# Fitting a minibinder to a helix of MPN_484

An exposed helix gives a binder little to reach into. At this site on MPN_484, a UPF0134 protein from Mycoplasma pneumoniae, leucines and isoleucines lie among glutamines, glutamates and lysine. A partner must cover the oily side chains without cutting their polar neighbours off from water.

The target sequence: MGFYGNLNHMEKRKSGYVTQKQFNDFKNSNNQRLIKIENTLVSQGEQISQLIKVSILQGEQINKLTETVEKQGEQIQTQGETLKLILETLQVINKRLDRLESK

The starting binder, two helices joined by a loop: SSALERNVRMAEGNYSLASEAVDILERMGDSGGVDEEARRRLIRALRSLMSRLRRRIRSIKAIMS

Modelled complex:
Amino acid sequence: MGFYGNLNHMEKRKSGYVTQKQFNDFKNSNNQRLIKIENTLVSQGEQISQLIKVSILQGEQINKLTETVEKQGEQIQTQGETLKLILETLQVINKRLDRLESK
Amino acid sequence: SSALERNVRMAEGNYSLASEAVDILERMGDSGGVDEEARRRLIRALRSLMSRLRRRIRSIKAIMS
């Protein structure tokens, strides 16, 4: 849109062809383009910052899950060692009973 | 992941070991060379462990699926 003064701009344009009004329109159009570009860059920068924040939080959740799975593995392994010892003990008891009863 | 699969395999193995121990203890009866109260307590503990292992296996498999 035009942001011109009325009579003062018209008088300058009468004396200078392709100067005052055309130059001001050119400057205003360029400024509007530069403002739009700047706003786009700012918005893109904000979107990148939000994605970085989300990625960091997701990484923290993955680390906590990994630690939990490792602790579960340790517990399960210890249970297995105990169960094997229980079975070996019971098998020895049964073997000794069989020998005593056979006499 | 391979860690989750390993945990499932180990938990299923432990369930089998616990089941075998219960079978031996039940066959022993009162004359099996162990105190009856100790036998009953151990059977209860092993069956409780088996129930917890089933829940844990289900939980890990749900994460894997």

All structures and binding effects here are computed, not measured. Mutations are always in the binder, and each variant is built on and compared with the incumbent, the best design so far.

## The binder's first helix

What happens with leucine 4 to tryptophan, methionine 10 to leucine and isoleucine 24 to tyrosine? All sit in the first helix, with unknown partners because the starting design cannot be placed reliably on the target.

Prediction: Binding is essentially unchanged. Placement remains uncertain, and the starting design stays.

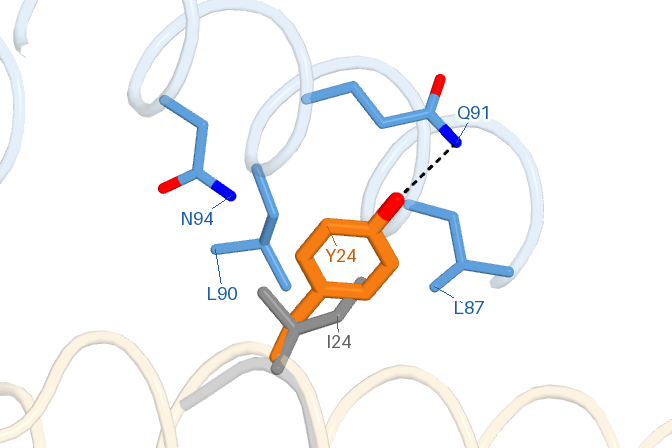
Isoleucine 24 to tyrosine, with the old side chain gray, the new one orange, and target Leu87, Leu90, Gln91 and Asn94 blue. Dashes in these pictures mark polar contacts in a single prediction; the text goes by what most predictions agree on, which may be fewer bonds.

What about asparagine 7 to phenylalanine and methionine 10 to isoleucine, with leucine 42 to tyrosine and arginine 56 to alanine in the second helix? Their original contacts are equally unknown.

Prediction: The set probably impairs binding and is dropped. No dependable structure explains why.

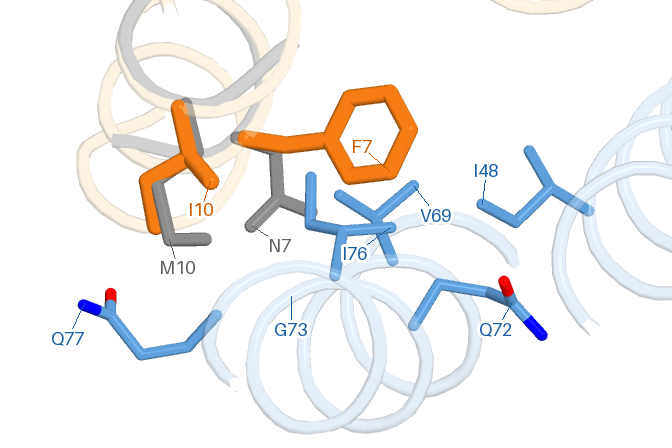
Asparagine 7 to phenylalanine and methionine 10 to isoleucine, near target Val69, Gly73 and Ile76.

How do methionine 10 to glutamine, isoleucine 24 to valine, arginine 41 to glutamate and arginine 56 to alanine fare? They span both helices of the same unplaced design.

Prediction: Binding stays about level, still without a settled arrangement, so nothing carries forward.

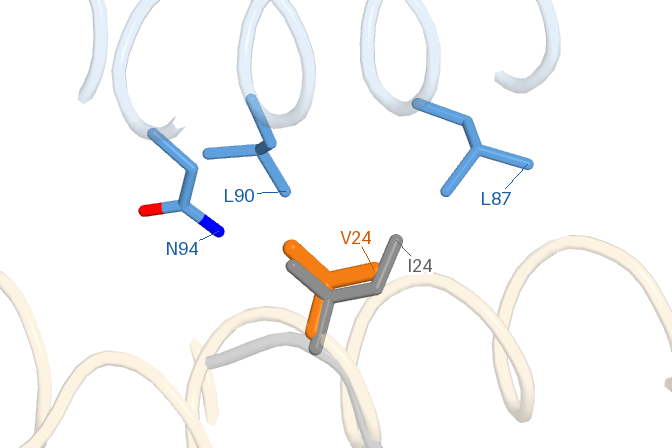
Isoleucine 24 to valine, beside target Leu87, Leu90 and Asn94.

What follows from alanine 11 to leucine and alanine 21 to serine? Neither first-helix alanine has an identifiable partner.

Prediction: The pair improves binding and becomes the incumbent. The binder now lies along the target helix, its Leu11 against target Ile76 and its Ser21 grazing target Leu83, Ile86, Leu87 and Leu90. Leucine's longer reach may supply a hydrophobic anchor, though the two mutations cannot be separated.

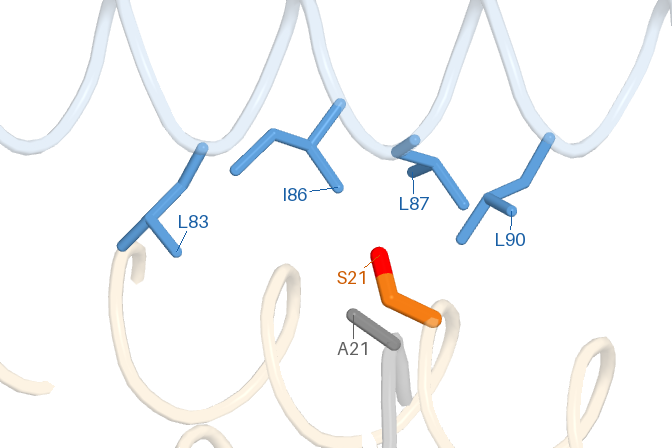
Alanine 21 to serine, facing target Leu83, Ile86, Leu87 and Leu90.

## The target's leucine stripe

What comes of leucine 17 to aspartate, serine 21 to phenylalanine and leucine 25 to tryptophan? On either side of the binder's Ser21, its Leu17 meets target Leu83 and Lys84, and its Leu25 meets target Leu90.

Prediction: Binding is severely impaired, and the incumbent stands. The binder loses its defined position, plausibly because a charge and two large rings are poorly accommodated against the target's leucines.

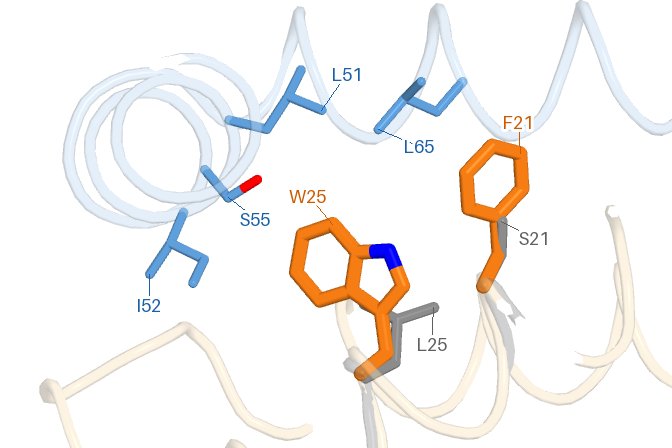
Leucine 25 to tryptophan and serine 21 to phenylalanine, with target Leu51, Ile52, Ser55 and Leu65.

What about glutamate 20 to arginine, isoleucine 24 to leucine and glycine 32 to proline? The glutamate rests on target Leu87, the isoleucine on target Leu90, Gln91 and Asn94, and the loop glycine brushes target Leu97.

Prediction: These mutations improve binding, and all are kept. Binder Arg20 retains target Leu87, binder Leu24 retains target Leu90 and Gln91, and the proline skims target Leu97 and Glu101. The binder's Met28 and Ser31 also settle against target Leu90 and Leu97 respectively, suggesting a closer fit near the loop.

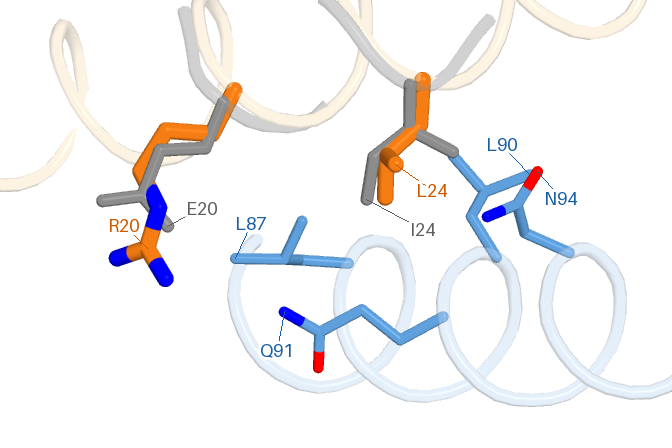
Isoleucine 24 to leucine and glutamate 20 to arginine, against target Leu87, Leu90, Gln91 and Asn94.

How do methionine 50 to arginine and serine 59 to alanine fare? Neither second-helix residue consistently touches the target.

Prediction: There is no appreciable change in binding, and the incumbent stays. The replacements make no lasting contact either, which may explain the indifference, although contacts appear elsewhere with target Asn6, Phe23 and Asn94.

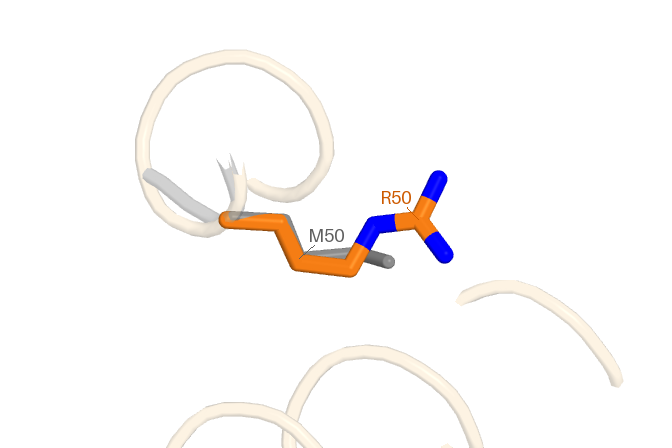
Methionine 50 to arginine, with no target residue near enough to draw.

What happens with arginine 20 to phenylalanine and leucine 24 to tryptophan? Between them, the existing side chains cover target Leu87, Leu90 and Gln91.

Prediction: This pair greatly impairs binding and is discarded. The binder docks differently, with the phenylalanine on target Met10 and the tryptophan on target Arg13 and Phe26. The rings may fit the original site less well than flexible, slimmer chains.

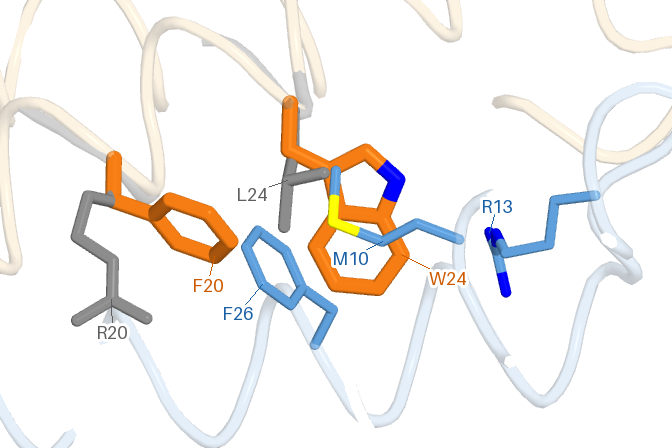
Leucine 24 to tryptophan and arginine 20 to phenylalanine, with target Met10, Arg13 and Phe26.

## Where both binder helices face the target

What follows from serine 21 to alanine, leucine 24 to isoleucine and leucine 49 to arginine? The first two face the leucine stripe, while binder Leu49 reaches target Leu83 from the second helix.

Prediction: Binding is heavily impaired, so the variant is dropped. The arginine instead hydrogen-bonds to target Gln44 and the backbone of target Leu41, and binder Met28 and Ser31 lose their packing. Putting a charge into a hydrophobic contact is a plausible cause, though it is not tested alone.

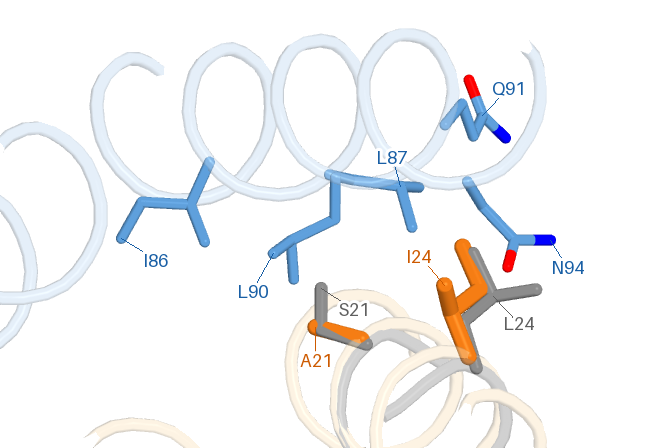
Leucine 24 to isoleucine and serine 21 to alanine, near target Ile86, Leu87, Leu90 and Asn94.

What if serine 21 to alanine comes with alanine 3 to leucine and leucine 42 to methionine? The serine skims the stripe, binder Ala3 just reaches target Val69, and binder Leu42 has no regular partner.

Prediction: Binding holds about steady, and the incumbent remains. Binder Leu3 lies against target Val69 and Glu70, while binder Ala21 and Met42 lightly touch the stripe. Alanine thus seems tolerable at position 21, and extra contact need not bring a gain.

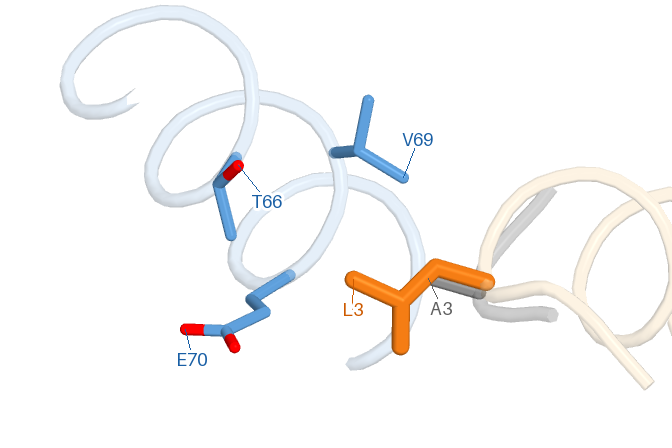
Alanine 3 to leucine, beside target Thr66, Val69 and Glu70.

What comes of leucine 53 to isoleucine and serine 59 to alanine? Both sit in the second helix without a persistent target contact.

Prediction: Binding is probably impaired, and neither is kept. The isoleucine meets target Leu41, and other contacts form with target Phe23 and Glu101. These gains do not explain the result.

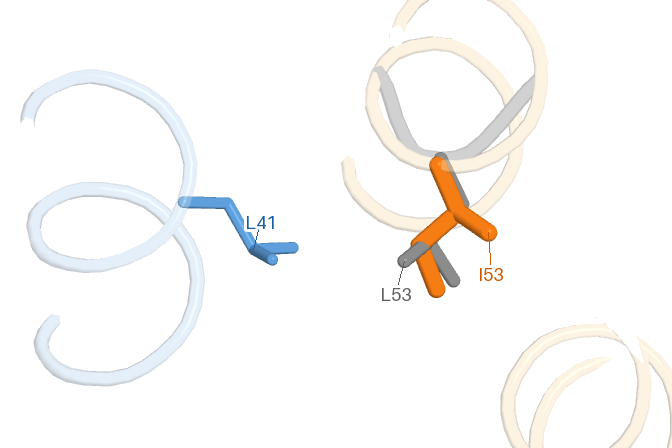
Leucine 53 to isoleucine, next to target Leu41.

How do arginine 20 to glutamate, leucine 24 to isoleucine and arginine 56 to lysine fare? The first two restore starting residues opposite target Leu87, Leu90 and Gln91, while binder Arg56 grazes target Gln72.

Prediction: The combination impairs binding and is set aside. The restored residues resume their earlier contacts and the lysine hydrogen-bonds to target Gln44, but binder Met28 leaves target Leu90. That loss hints that binder Arg20, Leu24 or both help seat the helix.

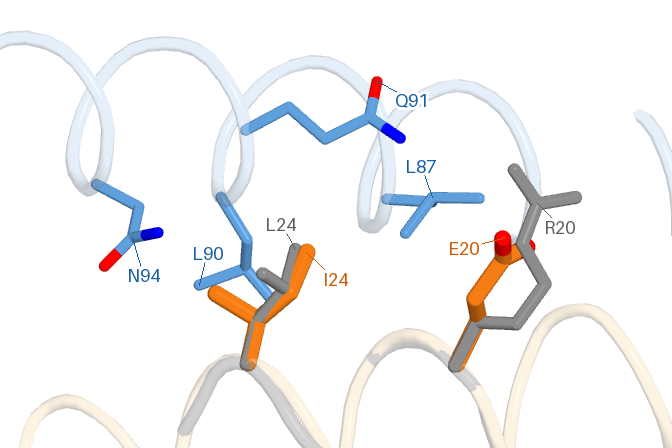
Leucine 24 to isoleucine and arginine 20 to glutamate, against target Leu87, Leu90, Gln91 and Asn94.

What about serine 21 to leucine and leucine 24 to valine? The serine sits lightly on the stripe, and binder Leu24 presses on target Leu90 and Gln91.

Prediction: Binding is sharply impaired, leaving the incumbent in place. No reliable arrangement emerges. As with phenylalanine earlier, position 21 may lack room for a large side chain, although the shorter valine could also contribute.

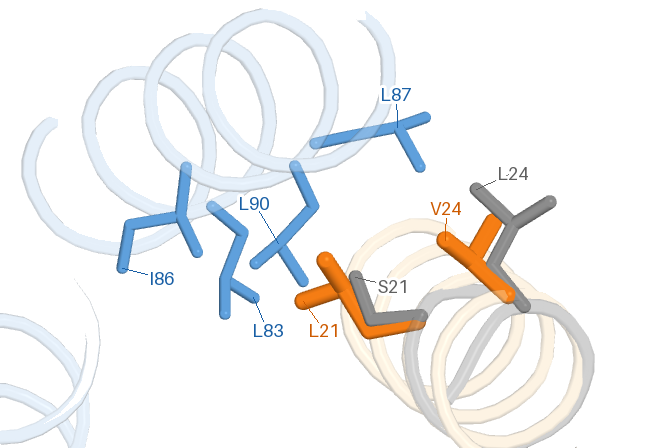
Serine 21 to leucine and leucine 24 to valine, facing target Leu83, Ile86, Leu87 and Leu90.

## The loop and the flanks of the interface

What happens with alanine 3 to leucine, arginine 27 to lysine, glycine 33 to glutamate and serine 59 to alanine? Binder Ala3 brushes target Val69, and the others, including the loop glycine, have no steady partner.

Prediction: Together they improve binding, giving a new incumbent. The binder shifts, bringing its Leu3 onto target Glu70 and its Glu33 onto target Leu97 and Leu100, while its Ser31 leaves target Leu97. Binder Lys27 and Ala59 stay unengaged. Glutamate's methylene groups may cover the leucines while its charge remains in water, but no variant isolates this effect.

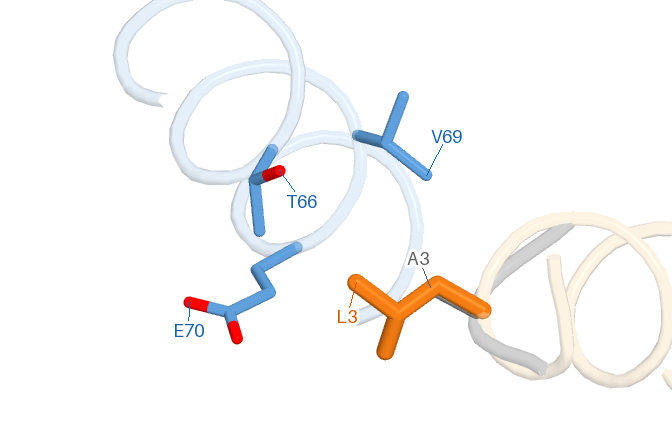
Alanine 3 to leucine, with target Thr66, Val69 and Glu70.

What follows from leucine 11 to tyrosine, aspartate 30 to leucine, alanine 38 to tyrosine and arginine 41 to histidine? Binder Leu11 rests on target Ile76, and the rest flank the loop without lasting contacts.

Prediction: The set strongly impairs binding and is dropped. Binder Tyr11 keeps target Ile76 and hydrogen-bonds to target Gln44, while binder Tyr38 hydrogen-bonds to target Asn30 and Asn31. The contacts offer no clear explanation, though new hydrogen bonds often merely replace ones made with water.

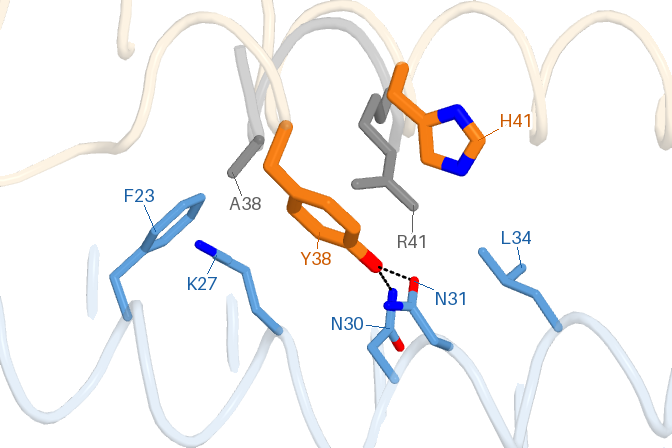
Alanine 38 to tyrosine and arginine 41 to histidine, near target Phe23, Lys27, Asn30 and Asn31.

What comes of methionine 10 to tyrosine, leucine 25 to tryptophan and arginine 56 to tyrosine? The methionine lies across target Gly73, Ile76 and Gln77, the leucine meets target Leu90, and the arginine now has no consistent partner.

Prediction: Binding is greatly impaired, and the incumbent stays. The variant cannot be placed with confidence, perhaps because rings at positions 10 and 25 crowd the contact face.

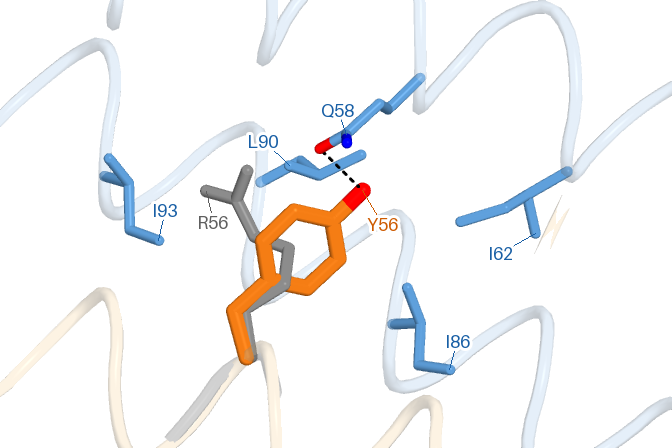
Arginine 56 to tyrosine, with target Gln58, Ile62, Ile86, Leu90 and Ile93.

## The whole interface

The best design overall: SSLLERNVRMLEGNYSLASRSVDLLEKMGDSPEVDEEARRRLIRALRSLMSRLRRRIRAIKAIMS

It carries Leu3, Leu11, Arg20, Ser21, Leu24, Lys27, Pro32, Glu33 and Ala59. Together these mutations are predicted to improve binding greatly over the start, with moderate confidence in the modelled interface.

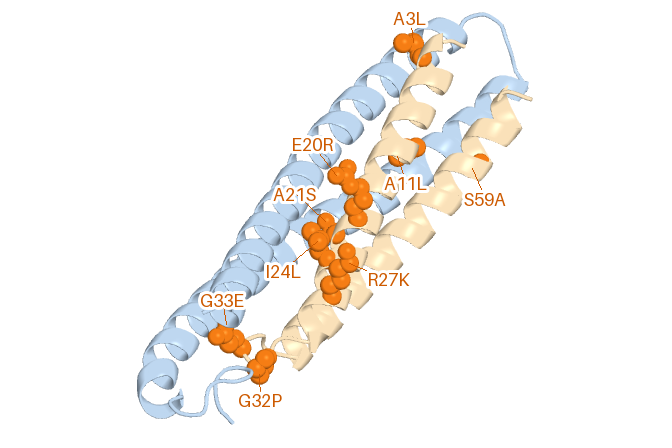
The final complex, with the target pale blue, the binder pale orange and side chains that differ from the start as orange spheres.

The predictions favor a long, mostly aliphatic binder face. Binder Met10 and Leu11 cover target Ile76, binder Leu17 and Leu49 meet target Leu83, and binder Leu24, Leu25 and Met28 gather around target Leu90. Between them, binder position 21 appears to need something small, such as serine or alanine.

Polar residues complete the modelled fit. Binder Asn7 and Asn14 hydrogen-bond to the target backbone, and binder Ser31 to target Glu101. The binder's long, charged Arg20 and Glu33 lie against target leucines.

Because the mutations come in groups, the cautions are inferences. The predictions favor keeping charge out of binder positions 17 and 49, bulk out of position 21, and large aromatic rings off the contact face.